Q: What surface does the binder cover on this target, cobyrinic acid ac-diamide synthase from Halodesulfurarchaeum? The binder is a 78-residue minibinder.

Target sequence: MLAVTGGKGGTGKTTTALGLAVTLAERRRDPIVIDADVDMPNLHIRAGTDDSGLAALAAGTPIEAAATPAERYPGVSIVGATPGTDLERALRQVRTERPVILDGAAGADERAVTPLRHADAAVVVARQTPAAVTDSVKSVRMSRAVDAPLAGVILSRAAAVPASVETALGVEPLVPVPSVSDPIAHDQARVAYDRILDEWANA

Starting binder: SLEGMTPPQKLRVLTKKYRGAQSDYRELARNIQKLKQELVDNGPNGYIESLVRHAEGELAAIADEIVTARADVIEAAQ

Backbone model:
Amino acid sequence: MLAVTGGKGGTGKTTTALGLAVTLAERRRDPIVIDADVDMPNLHIRAGTDDSGLAALAAGTPIEAAATPAERYPGVSIVGATPGTDLERALRQVRTERPVILDGAAGADERAVTPLRHADAAVVVARQTPAAVTDSVKSVRMSRAVDAPLAGVILSRAAAVPASVETALGVEPLVPVPSVSDPIAHDQARVAYDRILDEWANA
Amino acid sequence: SLEGMTPPQKLRVLTKKYRGAQSDYRELARNIQKLKQELVDNGPNGYIESLVRHAEGELAAIADEIVTARADVIEAAQ
Repeated sequence: MLAVTGGKGGTGKTTTALGLAVTLAERRRDPIVIDADVDMPNLHIRAGTDDSGLAALAAGTPIEAAATPAERYPGVSIVGATPGTDLERALRQVRTERPVILDGAAGADERAVTPLRHADAAVVVARQTPAAVTDSVKSVRMSRAVDAPLAGVILSRAAAVPASVETALGVEPLVPVPSVSDPIAHDQARVAYDRILDEWANA
Repeated sequence: SLEGMTPPQKLRVLTKKYRGAQSDYRELARNIQKLKQELVDNGPNGYIESLVRHAEGELAAIADEIVTARADVIEAAQ
């Protein structure tokens, strides 16, 4: 499982999770995206699905039956969440050969750690303000601490990665996703998603 | 969590956390020095200066974490 995480809400984590999934669907990998933000779930709204999948998964429903095809993203399946679902129990039930993307909670607290404990890799999403870049150091440290190797950092709403950001983070890959209305359909964003997925495949 | 672990298991987990925080501290401190060197070499830059201030704040937070993690290792070893 690949976890999408980051320091603050509104950094583009859900968009990144869907962008990675659409890229996997174009590779014919039949991806599943799980909403791992059980406090403020939004994935089902973005994807045009129901919100019952995570609760069903926690109750022992197989992931293949708990996942719903995304109306808005052909080839992508979604496990949507209702608030307060037992995320730890749900993630323990995941048994599949399909690639799974975890759309994580914001921050560096226990809610953000749970998806990383179940992931074999992490991608950190950050904005390019000094505060957001520095907050992403916390997310990188958290992924290392739970043995979720970094597949990369996405610098959201950035045309390029400044040299100072490369120096401050000291991690690779570090890739930009531009500030556009639909990054998932944008060529430069797809290059970033491909780079992350290639890193995850080689991990 | 540490619940359900034996004392040797707890000590190994806490020691790994302590050593990881030390490694992270050294890495961030090195990166901060590179940013400061850029300011020396290329002159004032408000974005880089702000990045240094925020990163120094995070470095101080890691230092506090190291103090706690060291105390936790010492306690677990008793």

A: It covers a mostly helical patch. One end is uncharged, around the target's Pro130, Thr134, Ser164, Thr167 and Ala168, while the other carries Lys138, Arg141, Arg144 and Asp147. The binder lays two helices across it. Residues numbered above 100 always belong to the target, and lower numbers to the binder. All structures and binding outcomes here come from computed predictions, not measurements.

Q: The first round tries the mutation T68A. What happens?

A: Predicted affinity falls. Neither threonine nor alanine at this position in the binder's second helix makes steady contact with the target, so the contacts don't explain the loss. The starting design remains the current lead.

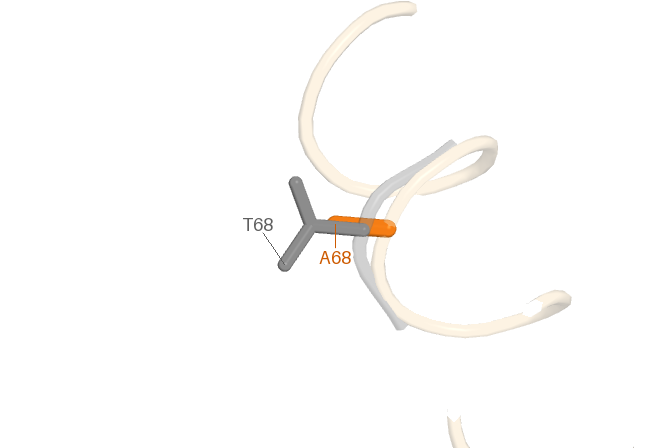
T68A, with no target residue near enough to draw; close-ups show the old side chain in gray, the new in orange and target residues in blue. In every panel, a dashed line is a polar contact in that particular model; the text follows the consensus of the predictions, so the two can differ.

Q: What about L35Y, in the first helix?

A: The modelled interaction gets much weaker. Leu35 rests against the target's Ser164, Thr167 and Ala168, whereas the tyrosine variant cannot be placed reliably. The ring may be too bulky for a spot where the helices meet closely.

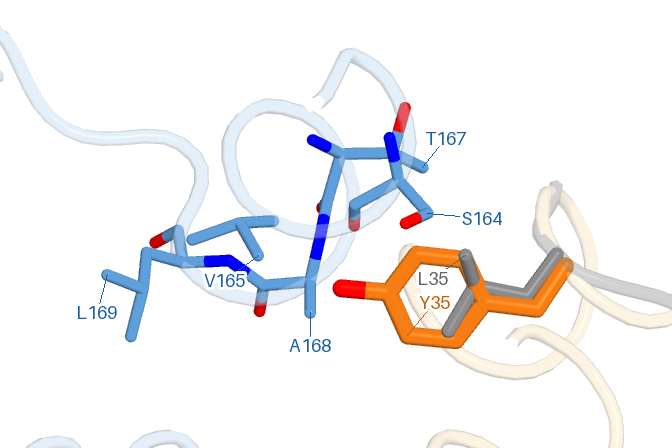
L35Y, laid onto the earlier pose, with target residues Ser164, Thr167 and Ala168.

Q: How does D24E fare?

A: It is predicted to be very harmful. Asp24, in the first helix, forms salt bridges with the target's Arg141 and Arg144. Glutamate keeps Arg141 but loses Arg144, and the binder's Glu58 stops nestling against Lys138. The charge is unchanged, so the extra length probably misplaces the carboxylate.

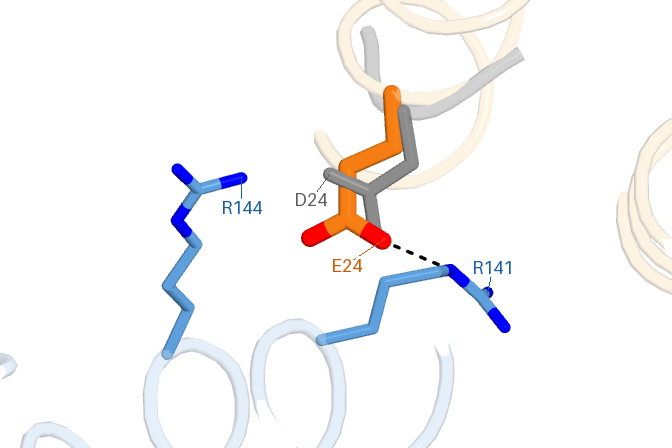
D24E beside the target's Arg141 and Arg144.

Q: And D24H?

A: Predicted affinity falls sharply. Histidine makes no lasting contact with the target, and the binder adopts a different pose. A largely neutral ring is a poor substitute for an acid between arginines, which suggests Asp24 helps fix the binder's position.

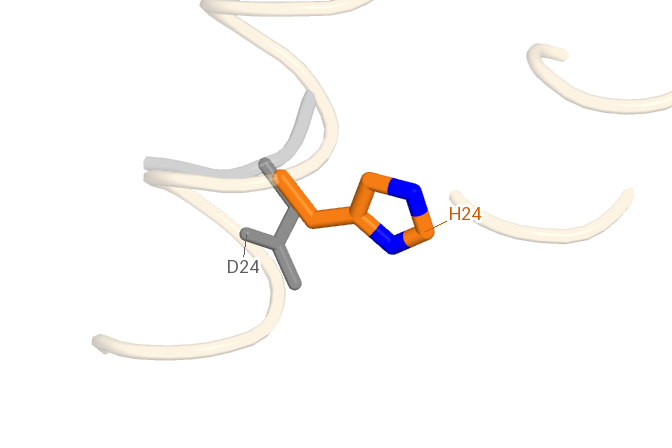
D24H, with the old binder laid onto the new pose and no target residue near enough to draw.

Q: What does A55L do, in the second helix?

A: The modelled interaction gets stronger. Ala55 only grazes the target's Thr134, while leucine lies against both Thr134 and Ala168, apparently filling a gap between target helices with nonpolar surface. The binder's Tyr47 also gains contact with Thr129. This design becomes the current lead.

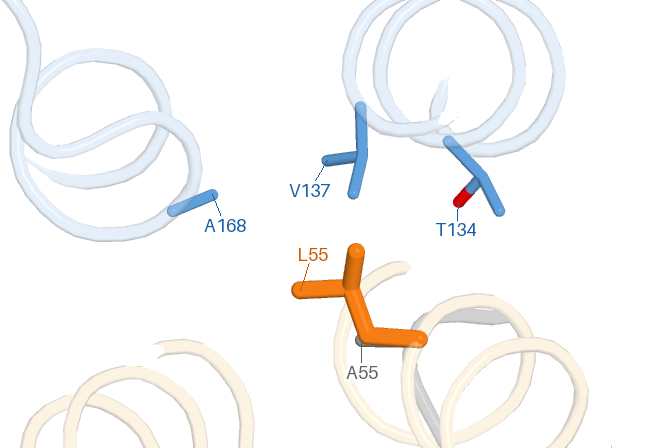
A55L with the target's Thr134, Val137 and Ala168.

Q: Next come L55Y and E65D together. What is the result?

A: Predicted affinity falls steeply. Leu55 sits against Thr134 and Ala168, and Glu65 forms a salt bridge with Arg141, but the variant has no dependable pose. Tyrosine may overfill the gap, or aspartate may fall short of the arginine; this round cannot separate the two.

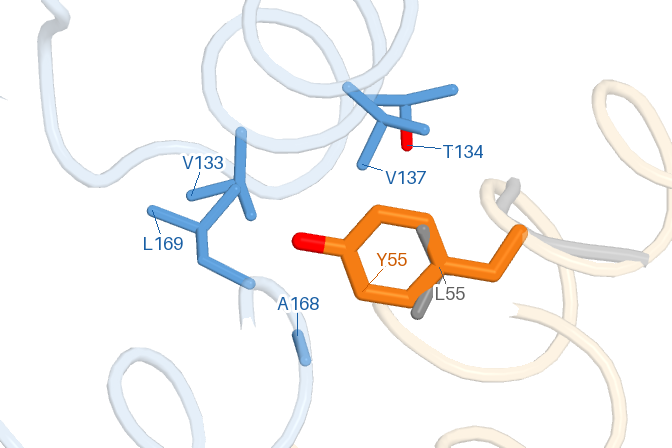
L55Y, laid onto the earlier pose, with the target's Thr134, Val137 and Ala168.

Q: What about E27L, in the first helix?

A: It is predicted to be harmless, though no improvement, so the lead stays. Glu27 pairs with the target's Arg144, while leucine has no steady partner, and Asp24 also loses its bridge to that arginine. Pairing with Arg144 seems dispensable here, so its loss alone may not explain the D24E result.

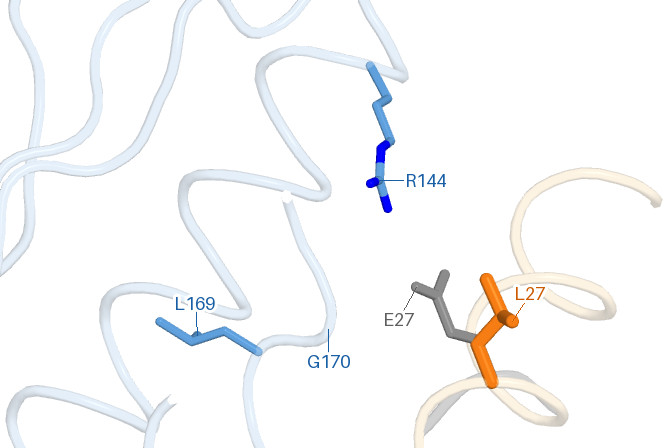
E27L near the target's Arg144, Leu169 and Gly170.

Q: How do L35Q and S50I do together?

A: The modelled interaction becomes far weaker. The contacts of Leu35 with Ser164, Thr167 and Ala168, and of Ser50 with Pro130, give way to an uncertain pose. Polar glutamine may suit the leucine's spot poorly, but isoleucine could also be responsible.

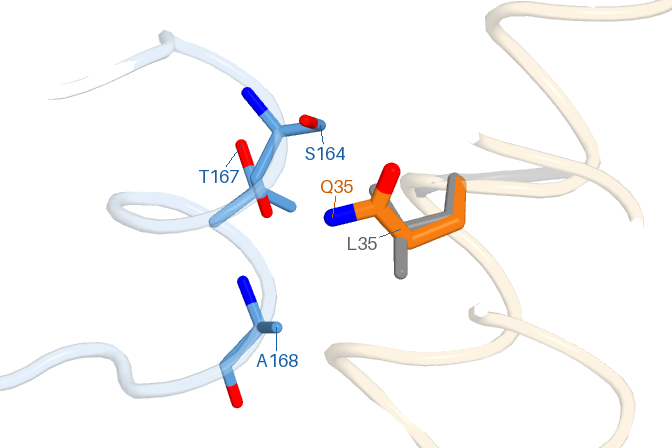
L35Q, laid onto the earlier pose, with the target's Ser164, Thr167 and Ala168.

Q: And L35D alone?

A: This mutation is predicted to be severely harmful. No reliable pose emerges. Aspartate would remove nonpolar contact and put a charge against Ser164, Thr167 and Ala168, with no positive partner among them. Together with the tyrosine result, this suggests position 35 needs both moderate size and nonpolar character.

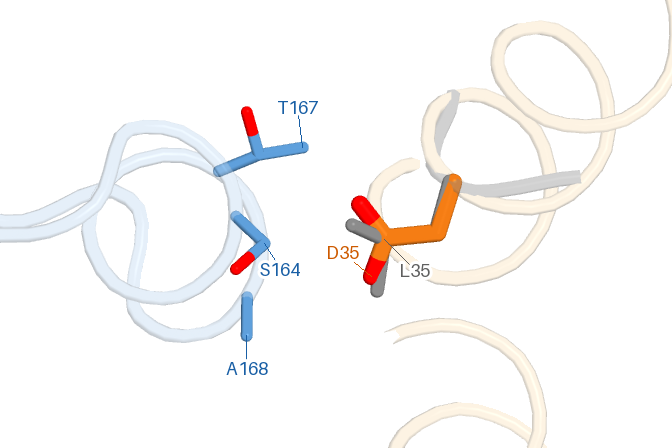
L35D, laid onto the earlier pose, with the target's Ser164, Thr167 and Ala168.

Q: What does D24E do now that the lead has Leu55?

A: Predicted affinity falls again, though less steeply than before. Glutamate still holds Arg141 and misses Arg144, and this time the binder's Glu58 loses contact with Thr134. Both D24E rounds disturb Glu58, hinting that the longer side chain unsettles neighboring contacts.

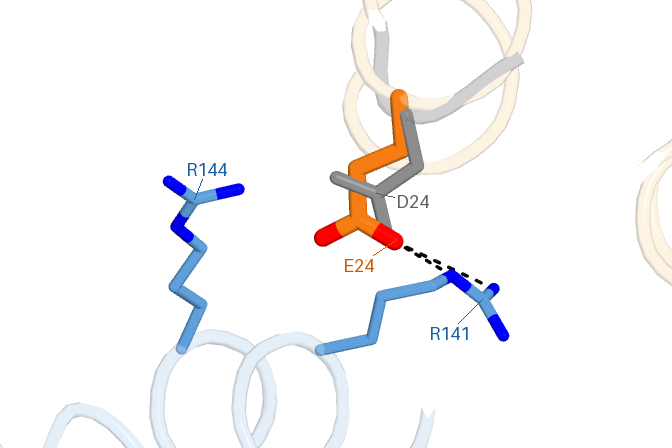
D24E with the target's Arg141 and Arg144.

Q: What about S50A, in the second helix?

A: The modelled interaction is essentially unchanged, and the lead stays. Alanine touches the target's Pro130 just as serine does, so the hydroxyl appears to add little.

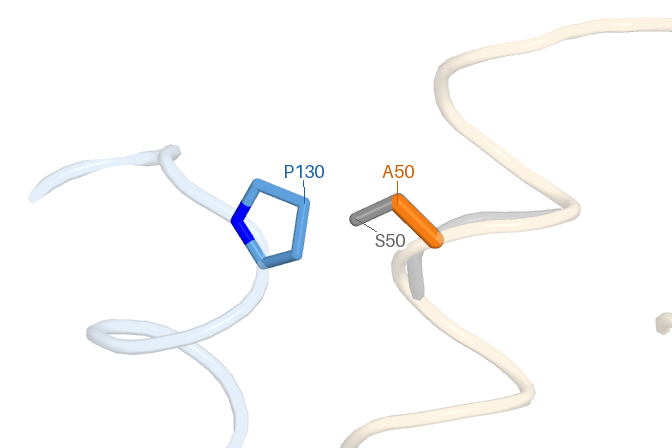
S50A next to the target's Pro130.

Q: What follows from K34E with I62A?

A: There is a large fall in predicted affinity. Glu34 still leans on the target's Thr167, as lysine does, but Ala62 hardly reaches Arg141, which Ile62 lies against. Losing cover over the arginine's hydrocarbon stem is a plausible cause, although the charge reversal at position 34 may also matter.

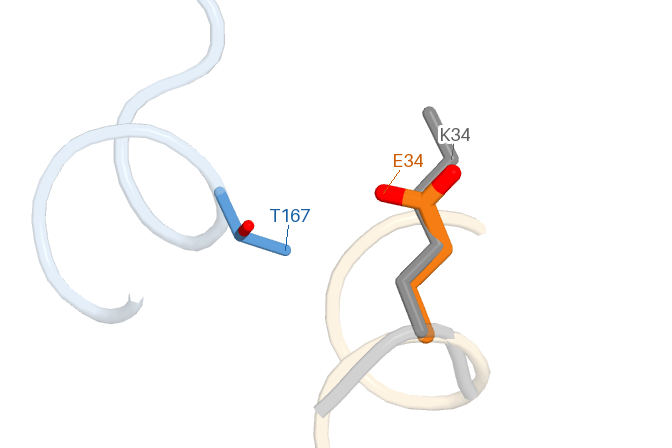
K34E beside the target's Thr167.

Q: And E27Q?

A: Predicted affinity holds about level, leaving the lead in place. Like leucine, glutamine makes no steady target contact, and neither it nor Asp24 pairs with Arg144. Position 27 seems to tolerate losing its charge, perhaps because water weakens an exposed salt bridge.

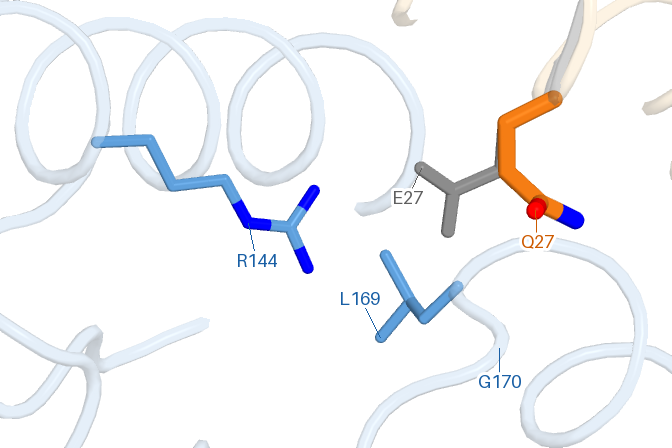
E27Q near the target's Arg144, Leu169 and Gly170.

Q: How do E38R and A71R fare together?

A: Predicted affinity rises. Glu38, in the first helix, has no stable target contact, whereas arginine reaches Ala163 and hydrogen-bonds to Thr167. Position 71, in the second helix, has no steady partner before or after. The new contacts make Arg38 the likelier contributor, but neither mutation is tested alone. Both join Leu55 in the current lead.

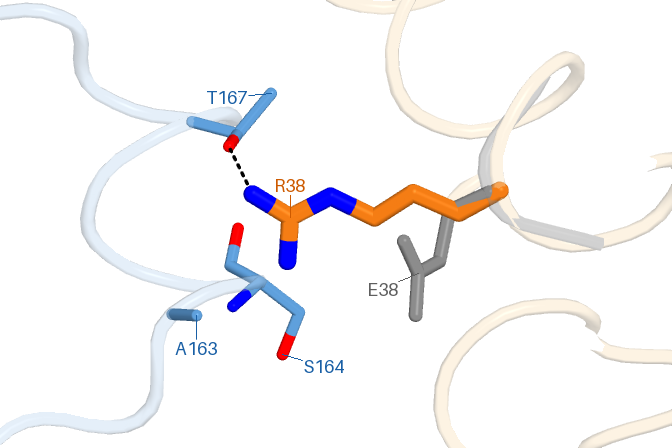
E38R with the target's Ala163, Ser164 and Thr167.

Q: What does L51A do?

A: The modelled interaction weakens drastically. Leu51, in the second helix, spans the target's Pro130, Val133, Ser164 and Ala168. With alanine the binder has no trustworthy placement, probably because a methyl group leaves a hole in the middle of the nonpolar contact area.

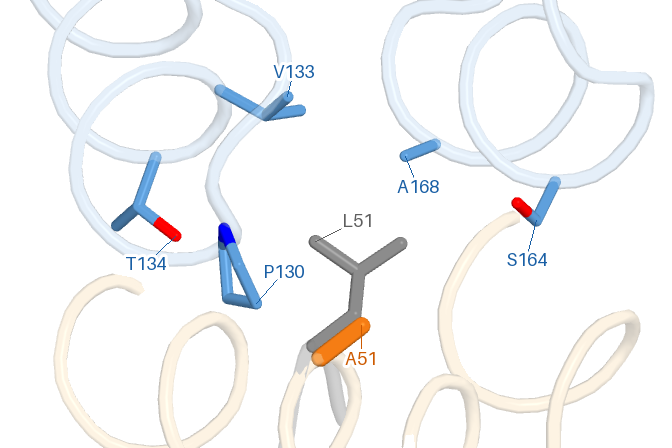
L51A, laid onto the earlier pose, with the target's Pro130, Val133, Ser164 and Ala168.

Q: What about N31R, in the first helix?

A: It is predicted to be harmful. Asn31 hydrogen-bonds to the backbone of Thr167 and Ala168. Arginine bonds to the backbone of Ala168 and Leu169 instead, but brings positive charge close to the target's Arg144. Asp24 and Glu27 lose their bridges to Arg144, and Leu35 slips off Ala168. Since the mutations at position 27 lose those bridges harmlessly, repulsion or disturbed packing is the likelier explanation.

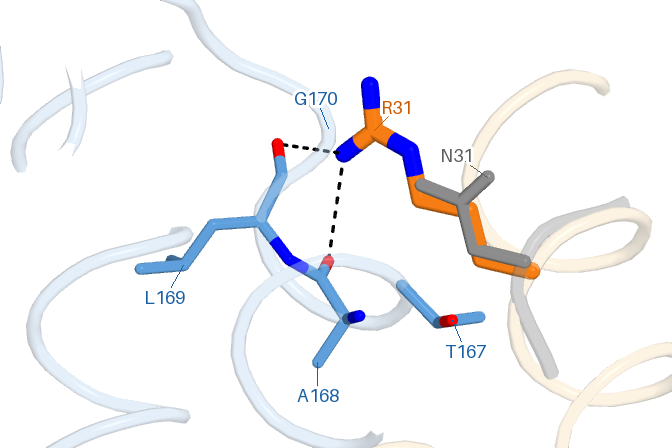
N31R with the target's Thr167, Ala168, Leu169 and Gly170.

Q: And R38E with E58Y?

A: Predicted affinity stays about the same, so the lead is kept. Glu38 gives up the contacts with Ala163 and Thr167. Tyr58 keeps the glutamate's contacts with Thr134 and Lys138, adds packing against Val137 and Arg141, and replaces a salt bridge to Arg141 with a hydrogen bond. Meanwhile Asp24 loses Arg144, and Leu35 and Leu51 lose Ala168. Gains and losses may cancel, but the separate effects are unknown.

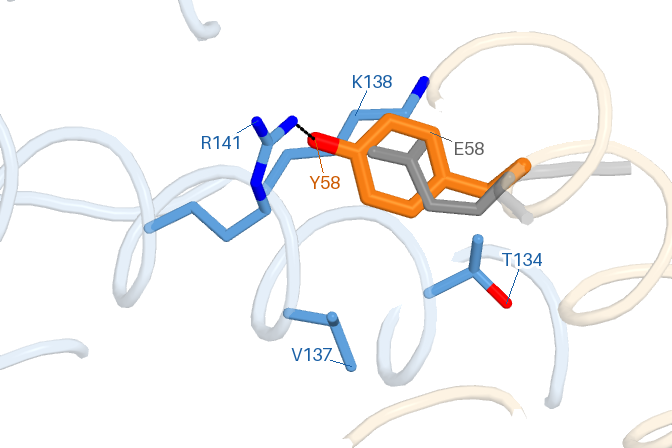
E58Y with the target's Thr134, Val137, Lys138 and Arg141.

Q: Which design comes out best overall?

A: The one carrying A55L, E38R and A71R. Its predicted affinity is far above that of the start, and its interface is modelled with confidence.

Final binder: SLEGMTPPQKLRVLTKKYRGAQSDYRELARNIQKLKQRLVDNGPNGYIESLVRHLEGELAAIADEIVTARRDVIEAAQ

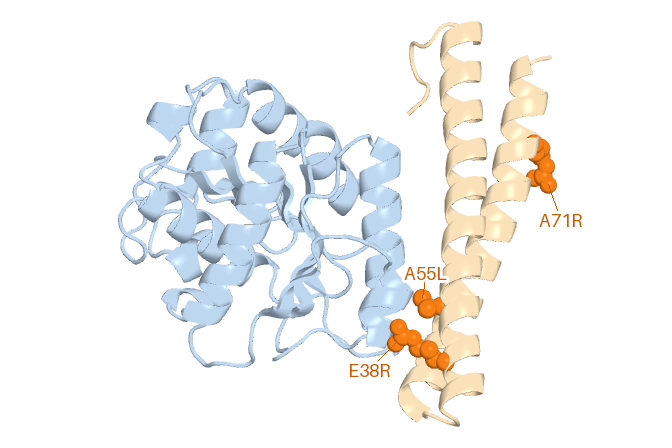
The whole final complex, with the target pale blue, the binder pale orange and side chains that differ from the start as orange spheres.

Q: So what does this target want from a binder?

A: The predictions favor medium-sized nonpolar side chains over the uncharged patch: Leu35 against Ser164, Thr167 and Ala168, Leu51 reaching across to Pro130 and Val133, and Leu55 between Thr134 and Ala168. At the charged end they favor a short acid, Asp24, facing Arg141, and a neutral Asn31 bonding to the target backbone. Arg38 reaching Thr167, and Ile62 and Glu65 against Arg141, also belong to the best design, though their individual roles are not isolated. Position 27 accepts neutral residues, and position 50 takes serine or alanine.

The predictions argue against an aromatic ring or an acid at position 35, shrinking Leu51, lengthening or neutralizing Asp24, and putting arginine at position 31, close to the target's Arg144. Thr68 is also better kept, although no target contact explains why.